Researcher: The target is small ribosomal subunit protein eS19A from Drosophila melanogaster: PGVTVKDIDQHAVTKAVAVFLKKTGKLKVPDQMDIVKTAKFKELAPYDPDWFYVRCASILRHLYHRSPAGVGSITKIYGGRKRNGVHPSHFCRAADGAARKALQALEHARLVEKHPDGGRKLSSIGQRDLDRIANQIVFKQRDAAKQTGPIVISK

The starting nanobody is: EVQLVESGGGLVQPGGSLTLSCAASGFTVDYYQMAWYRQAPGKKRELVAFISVTDRINYMDSVKGRFTISRDNAKNSVYLQMNSLRAEDTAVYYCAALDFIDFRESWGQGTLVTVSS

The two are predicted to dock like this:
């Protein structure tokens, strides 16, 4: 993760995209999509009423950096650790249902599309929206802080 | 390094008020779910209040109307205003931050609040 959009903190990007997704109303949010289940292995209950928007935003940022990706890959990103003795023998993935519903909602909003070789990728609309949000963040940050450098992809 | 430092605890009489503070360093409180938890002796730690990443606020039922959570981004701090304190509010209060990307939890050391006649 995080190989390309280099001049913006991943938390700032994800928050801004989540706010955007909530504000535009493009996402069909599942009813009580198991907020409790996403926190079952943590003492701190991550009860964020808008967690679905945050999850979708995180997926969009991931796809911006690495495409294509499928439900399996996405669930691996959000999985918790499960201990079996000295070393974890199995990586505990986030519920496939949550990741699948997030990808379906993003697909319905036309921000994500199926890749011919399988999995999902960021659509051209999704790319444009994320680029616009990133520019807005950089503009705001220049009022208060200097940018660490331009994003240049060189070989 | 991520650090959370609570302060403001102490001894107060029933009906009194206290303001707890949580100063954060190593991250920006605006980008995390920030919460106050408490733990009375011999009891499980329980969520008191939180501010979500999208600025939604929630309280446990027993403190609703009496406690107020707030955030000051300029001071990178979170507060818990506690009014109309009762004996059952006696506990060690902890500030906590949840990283919504990797679900990593960060906790402060706790500050003791004692409500006693």
């Amino acid at each position: 993760p995080g190989v390309t959009v280099k001049d913006i903190d991943q938390h700032a990007v994800t928050k801004a995209v989540a706010v955007f997704l909530k504000k535009t109303g493009k996402l069909k949010v599942p009813d009580q999509m198991d907020i409790v289940k996403t926190a079952k292995f943590k003492e701190l209950a991550p009860y964020d009423p808008d967690w679905f928007y945050v999850r979708c935003a995180s997926i969009l940022r991931h796809l911006y950096h690495r495409s294509p990706a499928g439900v399996g890959s996405i669930t691996k990103i959000y999985g918790g650790r499960k201990r079996n003795g000295v070393h974890p023998s199995h990586f505990c993935r986030a519920a496939d249902g949550a990741a699948r519903k997030a990808l379906q909602a993003l697909e319905h909003a036309r921000l994500v599309e199926k890749h011919p070789d399988g999995g999902r990728k960021l659509s051209s609309i999704g790319q444009r929206d994320l680029d616009r949000i990133a520019n807005q963040i950089v503009f705001k940050q220049r009022d208060a802080a200097k940018q660490t450098g331009p994003i240049v992809i060189s070989k | 390094e991520v650090q959370l430092v609570e302060s403001g605890g102490g001894l107060v009489q029933p009906g009194g008020s206290l303001t707890l503070s949580c100063a954060a360093s190593g991250f920006t409180v605006d980008y995390y779910q920030m919460a106050w938890y408490r733990q009375a002796p011999g009891k499980k730690r329980e969520l008191v209040a939180f501010i979500s990443v999208t600025d939604r606020i929630n309280y446990m039922d027993s403190v609703k109307g009496r406690f107020t959570i707030s955030r000051d981004n300029a001071k990178n701090s979170v507060y818990l205003q506690m009014n109309s304190l009762r004996a059952e509010d006696t506990a060690v209060y902890y500030c906590a931050a949840l990283d919504f990307i990797d679900f990593r939890e960060s906790w402060g050391q706790g500050t003791l609040v004692t409500v006693s006649s």

Modeller: All structures and outcomes here are computed predictions, not measurements.

Researcher: Numbering each chain sequentially, what happens on changing the binder's isoleucine 101 to leucine, in CDR3?

Modeller: The modelled interface is about as good as before, so the parent sequence, our best so far, keeps isoleucine. Leucine still lies against the target's Gln10 and His11 and also reaches Thr14 and Arg61, while binder Val53 loses touch with target Lys15. Either hydrophobic side chain seems to fit.

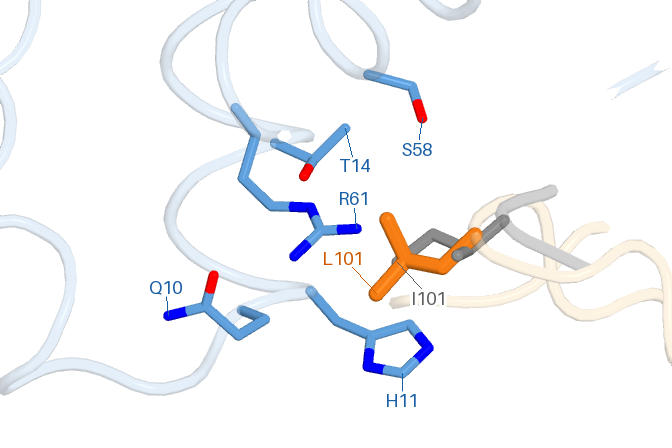
Isoleucine 101 to leucine, with the old side chain gray, the new one orange, and target Gln10, His11, Thr14 and Arg61 blue. Only one of the repeated predictions is pictured each time, with dashes for its possible hydrogen bonds; the text goes by what most predictions agree on, which may be fewer bonds.

Researcher: What about arginine 56 to tyrosine in CDR2, with phenylalanine 100 to methionine and phenylalanine 103 to tryptophan in CDR3?

Modeller: This mutant is predicted to strengthen binding and becomes the parent sequence. Tyr56 gives up a salt bridge to target Asp50 but stays on Pro49 and removes a positive charge near Lys22. Residue 100 moves from the target's His11, Thr14 and Val54 to Pro46 and Trp51. Residue 103 trades target Lys42 and Tyr78 for Thr38, Pro46, Trp51 and Arg55. Less repulsion and new packing may both help, but no substitution can be credited alone.

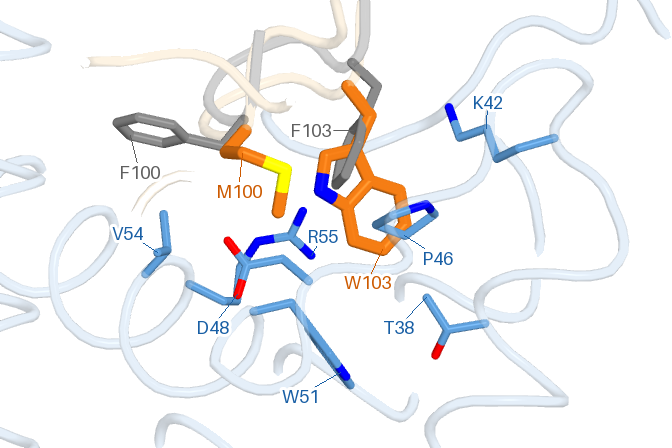
Phenylalanine 103 to tryptophan and phenylalanine 100 to methionine, with target Thr38, Pro46, Trp51 and Arg55.

Researcher: And leucine 98 to phenylalanine, in CDR3?

Modeller: It is computed to be roughly neutral, and leucine stays. The ring contacts target Ala45 and Pro46 in place of Leu44 and Pro46. The binder shifts, and its Gln33 exchanges some hydrogen bonds to the target backbone for one to Asp48, so gains and losses may cancel.

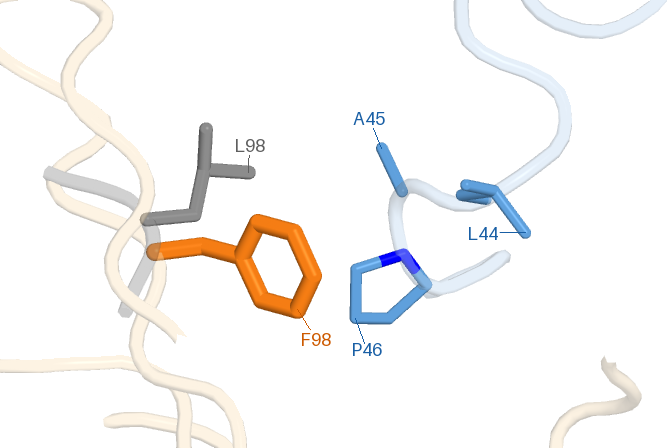
Leucine 98 to phenylalanine, with target Leu44, Ala45 and Pro46.

Researcher: How does tyrosine 31 to leucine in CDR1 fare alongside asparagine 58 to lysine in CDR2 and aspartate 102 to asparagine in CDR3?

Modeller: The modelled interface deteriorates, and the mutant is dropped. Tyr31 covers target His11, Ala12 and Lys15, whereas leucine reaches only His11, and binder Asp30 loses its bonds to Lys15. Positions 58 and 102 have little contact before or after, which casts suspicion on position 31 without isolating it.

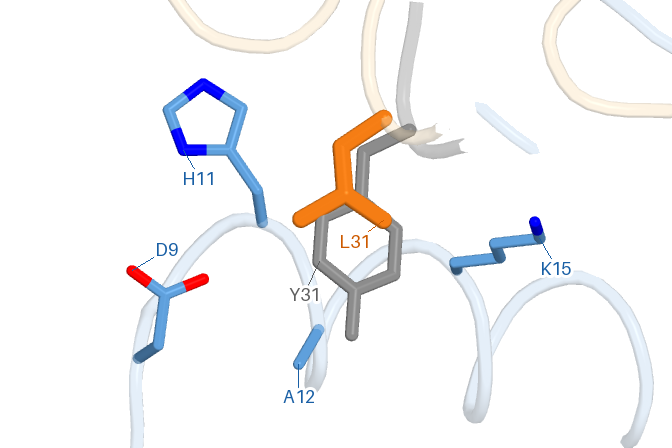
Tyrosine 31 to leucine, with target Asp9, His11, Ala12 and Lys15.

Researcher: What does tyrosine 31 to aspartate do?

Modeller: It is predicted to weaken binding, so tyrosine stays. Aspartate forms a salt bridge with target Lys15, but loses the packing on Ala12 and Lys15 and sits near the negatively charged Asp9. The new ion pair apparently cannot offset that repulsion and the missing ring.

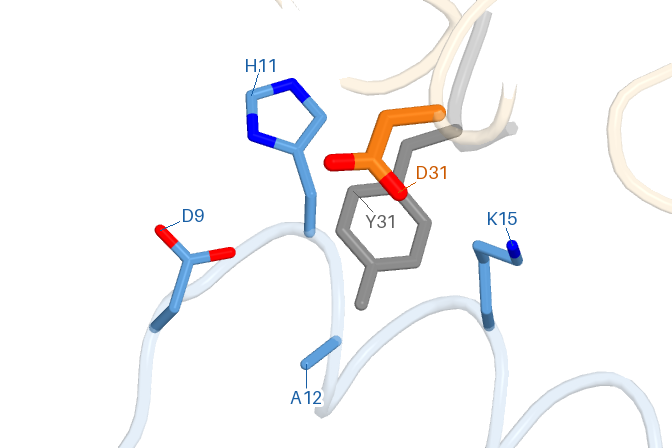
Tyrosine 31 to aspartate, with target Asp9, His11, Ala12 and Lys15.

Researcher: Suppose we combine tyrosine 32 to asparagine and glutamine 33 to tryptophan in CDR1 with alanine 97 to leucine in CDR3?

Modeller: Predicted binding hardly changes, and the parent sequence stands. With the binder repositioned, Asn32 lacks tyrosine's hydrogen bond to target His11. Trp33 replaces glutamine's bonds to the backbone of target Ala45, Tyr47 and Asp48 with a hydrogen bond to Asp48 and packing that extends to Trp51 and Val54. Residue 97 remains peripheral. The larger ring may compensate for the lost bonds.

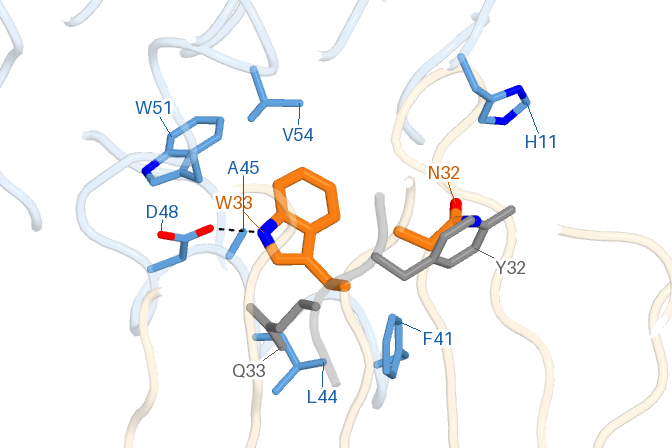
Glutamine 33 to tryptophan and tyrosine 32 to asparagine, with target His11, Asp48, Trp51 and Val54.

Researcher: And aspartate 30 to tyrosine, in CDR1?

Modeller: The modelled interface holds level, so aspartate is retained. Tyrosine loses the salt bridge to target Lys15 but keeps the backbone hydrogen bond, adds one from its side chain, and rests against Lys15 and Ile153. These look like comparable ways of engaging the lysine.

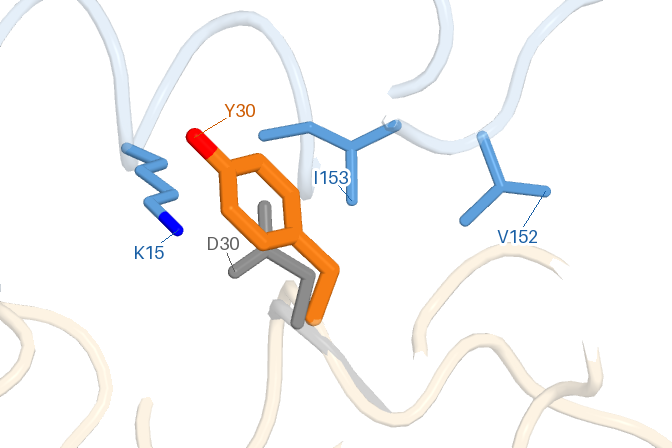
Aspartate 30 to tyrosine, with target Lys15, Val152 and Ile153.

Researcher: What about tyrosine 31 to leucine by itself?

Modeller: That is computed to be unfavorable and is not kept. Leucine again holds target His11 but not Ala12 or Lys15, and binder Asp30 loses its salt bridge to Lys15. The broad ring may both cover this helix and steady its neighbor.

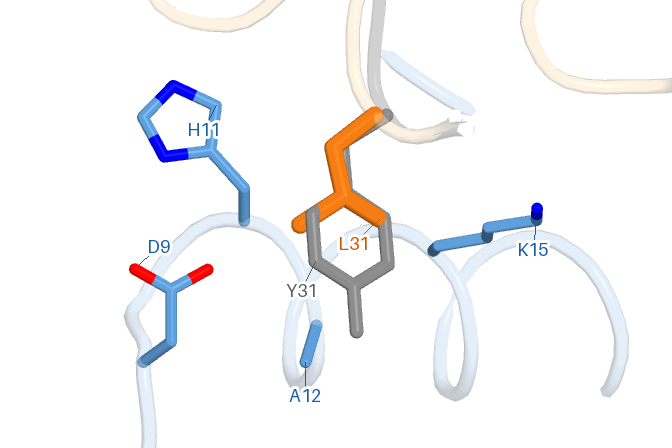
Tyrosine 31 to leucine, beside target Asp9, His11, Ala12 and Lys15.

Researcher: What follows from serine 52 to glycine, in CDR2?

Modeller: The modelled interface improves, making this the parent sequence. Serine sits against target Asp48, while glycine only grazes it. The contacts do not explain the gain.

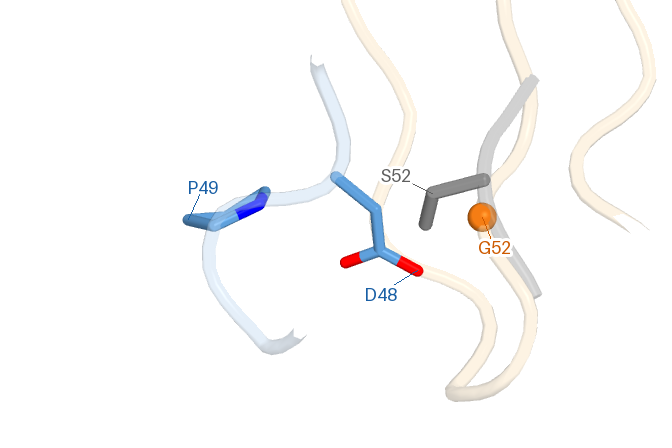
Serine 52 to glycine, with target Asp48 and Pro49.

Researcher: And methionine 100 to glutamate, in CDR3?

Modeller: Binding is predicted to weaken, so methionine stays. Glutamate gains a salt bridge to target Lys37 and a hydrogen bond to Trp51, but gives up nonpolar packing on Pro46 and Trp51. The binder moves, and its Gln33 loses hydrogen bonds to the target backbone. This patch seems better served by a hydrophobic side chain.

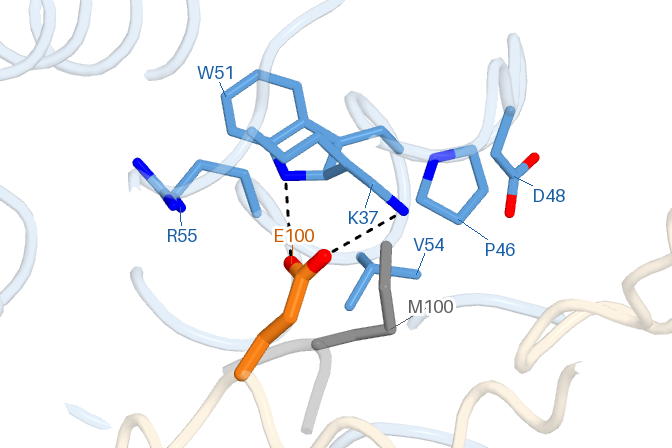
Methionine 100 to glutamate, with target Lys37, Pro46 and Trp51.

Researcher: With Gly52 in the binder, how does tyrosine 31 to leucine fare?

Modeller: The modelled interface deteriorates, and tyrosine is kept. Leucine touches target His11 and Lys15 here but misses Ala12, and binder Val53 loses its backbone hydrogen bond to Lys15. Leucine again appears to be a poorer fit against this helix.

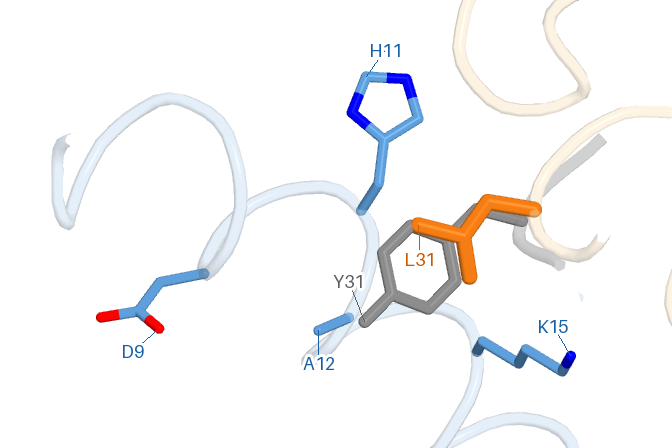
Tyrosine 31 to leucine, near target Asp9, His11, Ala12 and Lys15.

Researcher: What about glycine 52 to serine, aspartate 102 to asparagine and tryptophan 103 to phenylalanine together?

Modeller: The combination is computed to be unfavorable and is set aside. Ser52 gains a hydrogen bond to target Asp48, and residue 102 stays marginal. Phe103 keeps target Pro46 and bonds through its backbone to Lys42, but loses Trp51, Arg55 and Arg83. Binder Gln33 and Val53 also lose hydrogen bonds, and the cost cannot be assigned to one substitution.

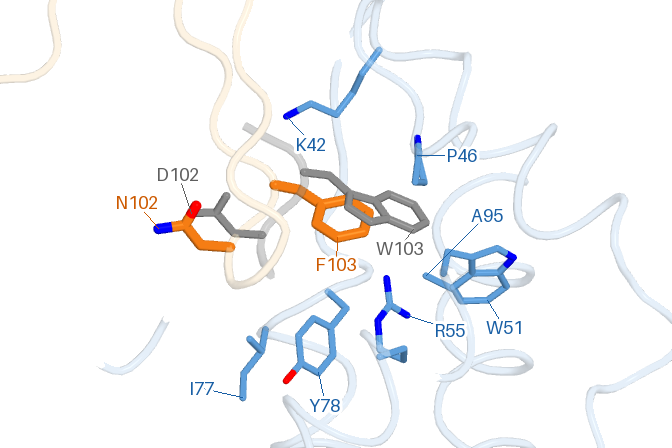
Tryptophan 103 to phenylalanine and aspartate 102 to asparagine, with target Lys42, Pro46, Trp51, Arg55 and Ile77.

Researcher: And glutamine 33 to arginine, in CDR1?

Modeller: It is predicted to strengthen binding slightly and joins the parent sequence. Glutamine's hydrogen bonds to the backbone of target Ala45, Tyr47 and Asp48 give way to a salt bridge with Asp48. The binder settles differently, gaining hydrogen bonds to target His11 and Asp50 while shedding some packing on Leu44 and Tyr47. A positive charge plausibly suits this acidic stretch, with those losses limiting the benefit.

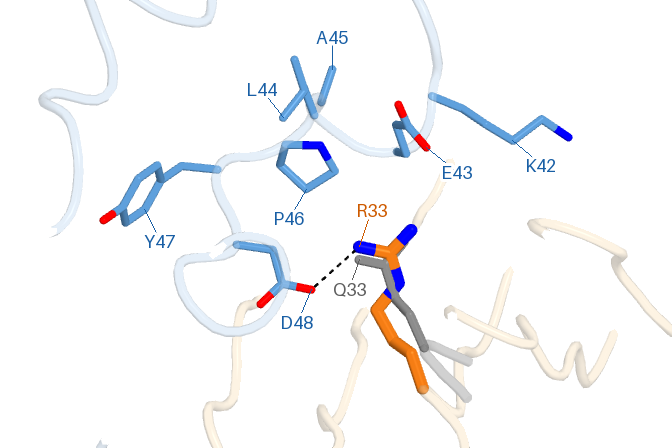
Glutamine 33 to arginine, with target Ala45, Pro46, Tyr47 and Asp48.

Researcher: In that arrangement, what does tyrosine 31 to leucine do?

Modeller: It is computed to be unfavorable, leaving the parent sequence unchanged. This time leucine reaches target His11, Ala12 and Lys15 just as tyrosine does, so its own contacts do not explain the result. Binder Val53 and Thr54 lose packing on the same target helix, which suggests an indirect cost.

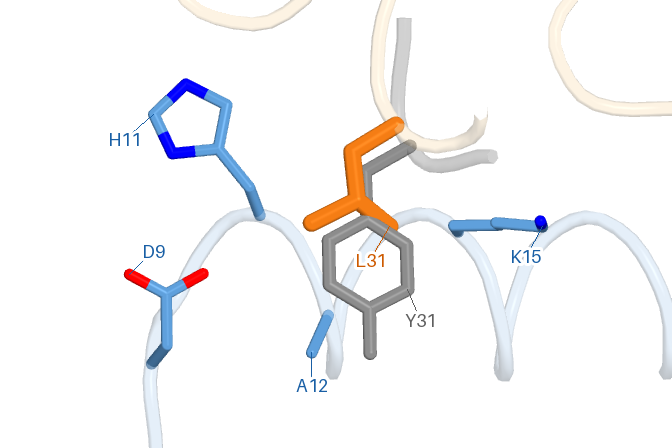
Tyrosine 31 to leucine, shown with target Asp9, His11, Ala12 and Lys15.

Researcher: What about tryptophan 103 to phenylalanine alone?

Modeller: Predicted binding is much the same, and tryptophan stays. Trp103 hydrogen-bonds to target Glu43 and lies against Glu43 and Trp51, while phenylalanine contacts Glu43, Leu44 and Arg55. The binder shifts and its Arg33 loses the salt bridge to target Asp48, though they still touch. Either aromatic ring seems workable in this setting.

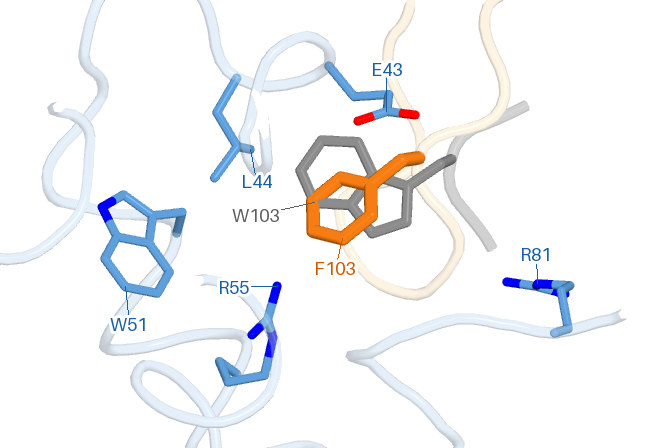
Tryptophan 103 to phenylalanine, with target Glu43, Leu44, Trp51 and Arg55.

Researcher: How about tyrosine 31 to valine and tyrosine 32 to leucine in CDR1, plus valine 53 to tryptophan in CDR2?

Modeller: The modelled interface deteriorates sharply, and the mutant is discarded. In the parent sequence these residues engage target His11, Ala12, Lys15, Asp50 and Val54. The mutant cannot be placed reliably, so its contacts are unknown. Loss of the tyrosine rings, crowding by tryptophan, or both could be responsible.

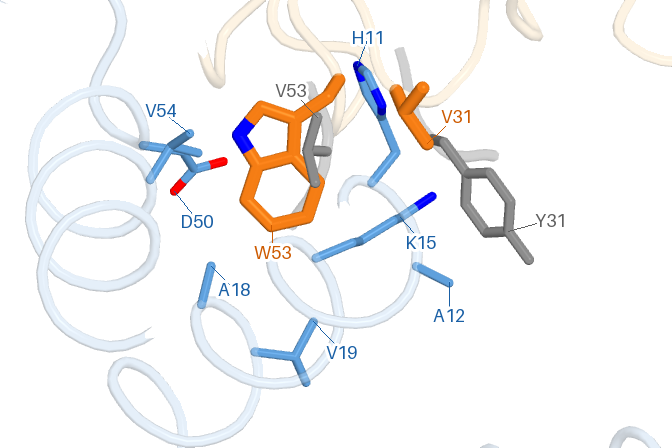
Valine 53 to tryptophan and tyrosine 31 to valine, with target His11, Ala12, Lys15, Asp50 and Val54.

Researcher: And glycine 52 to serine on its own, now that the binder carries Arg33?

Modeller: That is computed to be favorable and is carried forward. Glycine only brushes target Asp50, whereas serine rests against it and hydrogen-bonds to Asp48. Since glycine is preferred alongside Gln33, serine's value probably depends on how the binder sits with Arg33.

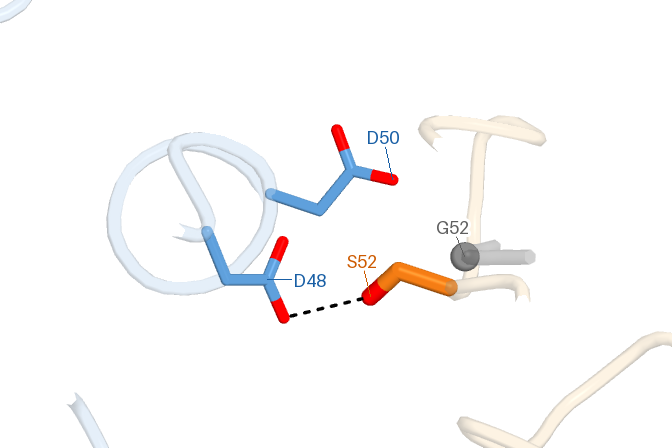
Glycine 52 to serine, with target Asp48 and Asp50.

Researcher: What does isoleucine 101 to serine do, in CDR3?

Modeller: It is predicted to weaken binding greatly, so isoleucine stays. Packing against target Gln10, His11 and Thr14 dwindles to glancing contacts. The binder moves, and its Arg33 and Ser52 lose their bonds to target Asp48. Given that leucine is tolerated earlier, hydrophobic bulk seems to be what matters here.

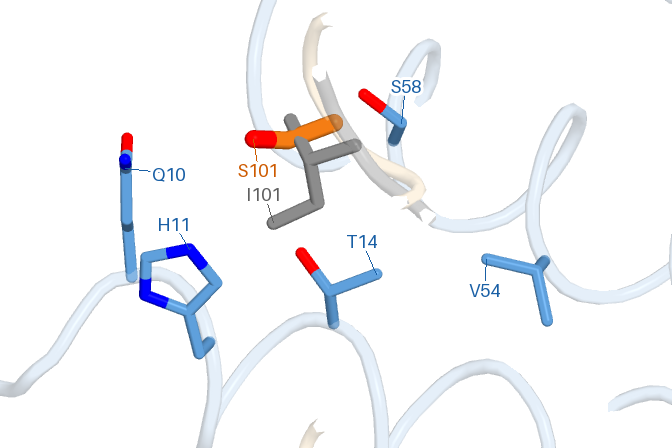
Isoleucine 101 to serine, with target Gln10, His11, Thr14 and Ser58.

Researcher: Which design comes out best overall?

Modeller: The one that differs from the start by glutamine 33 to arginine, arginine 56 to tyrosine, phenylalanine 100 to methionine and phenylalanine 103 to tryptophan. Its modelled interface is far better than the starting one and is predicted with moderate confidence. Its sequence is: EVQLVESGGGLVQPGGSLTLSCAASGFTVDYYRMAWYRQAPGKKRELVAFISVTDYINYMDSVKGRFTISRDNAKNSVYLQMNSLRAEDTAVYYCAALDMIDWRESWGQGTLVTVSS

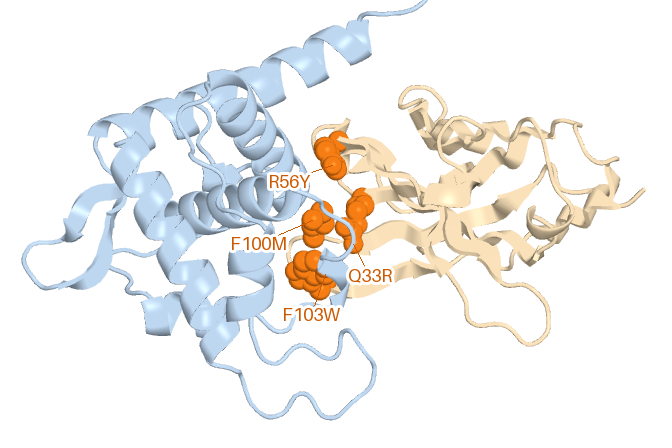
The whole final complex, with the target pale blue, the binder pale orange and side chains that differ from the start as orange spheres.

Researcher: So what does this target want from a binder?

Modeller: Along the target helix from Gln10 to Lys22, the predictions favor tyrosine at binder position 31 and a bulky aliphatic residue at 101. Around them, binder Tyr32 and Asp99 hydrogen-bond to target His11, aspartate or tyrosine at 30 engages target Lys15, and binder Val53 and Thr54 link that helix to target Asp50.

Around target Asp48 and Asp50, they lean toward arginine at binder position 33 paired with serine at 52, although glycine is preferred there when 33 is glutamine. For the target's nonpolar surface at Pro49, Trp51 and Val54, they favor tyrosine at 56, methionine at 100 and an aromatic ring at 103, a set whose benefit is seen only in combination.

They disfavor leucine or aspartate at 31, serine at 101 and glutamate at 100. At both 31 and 100, trading packing for a new salt bridge is predicted to weaken binding.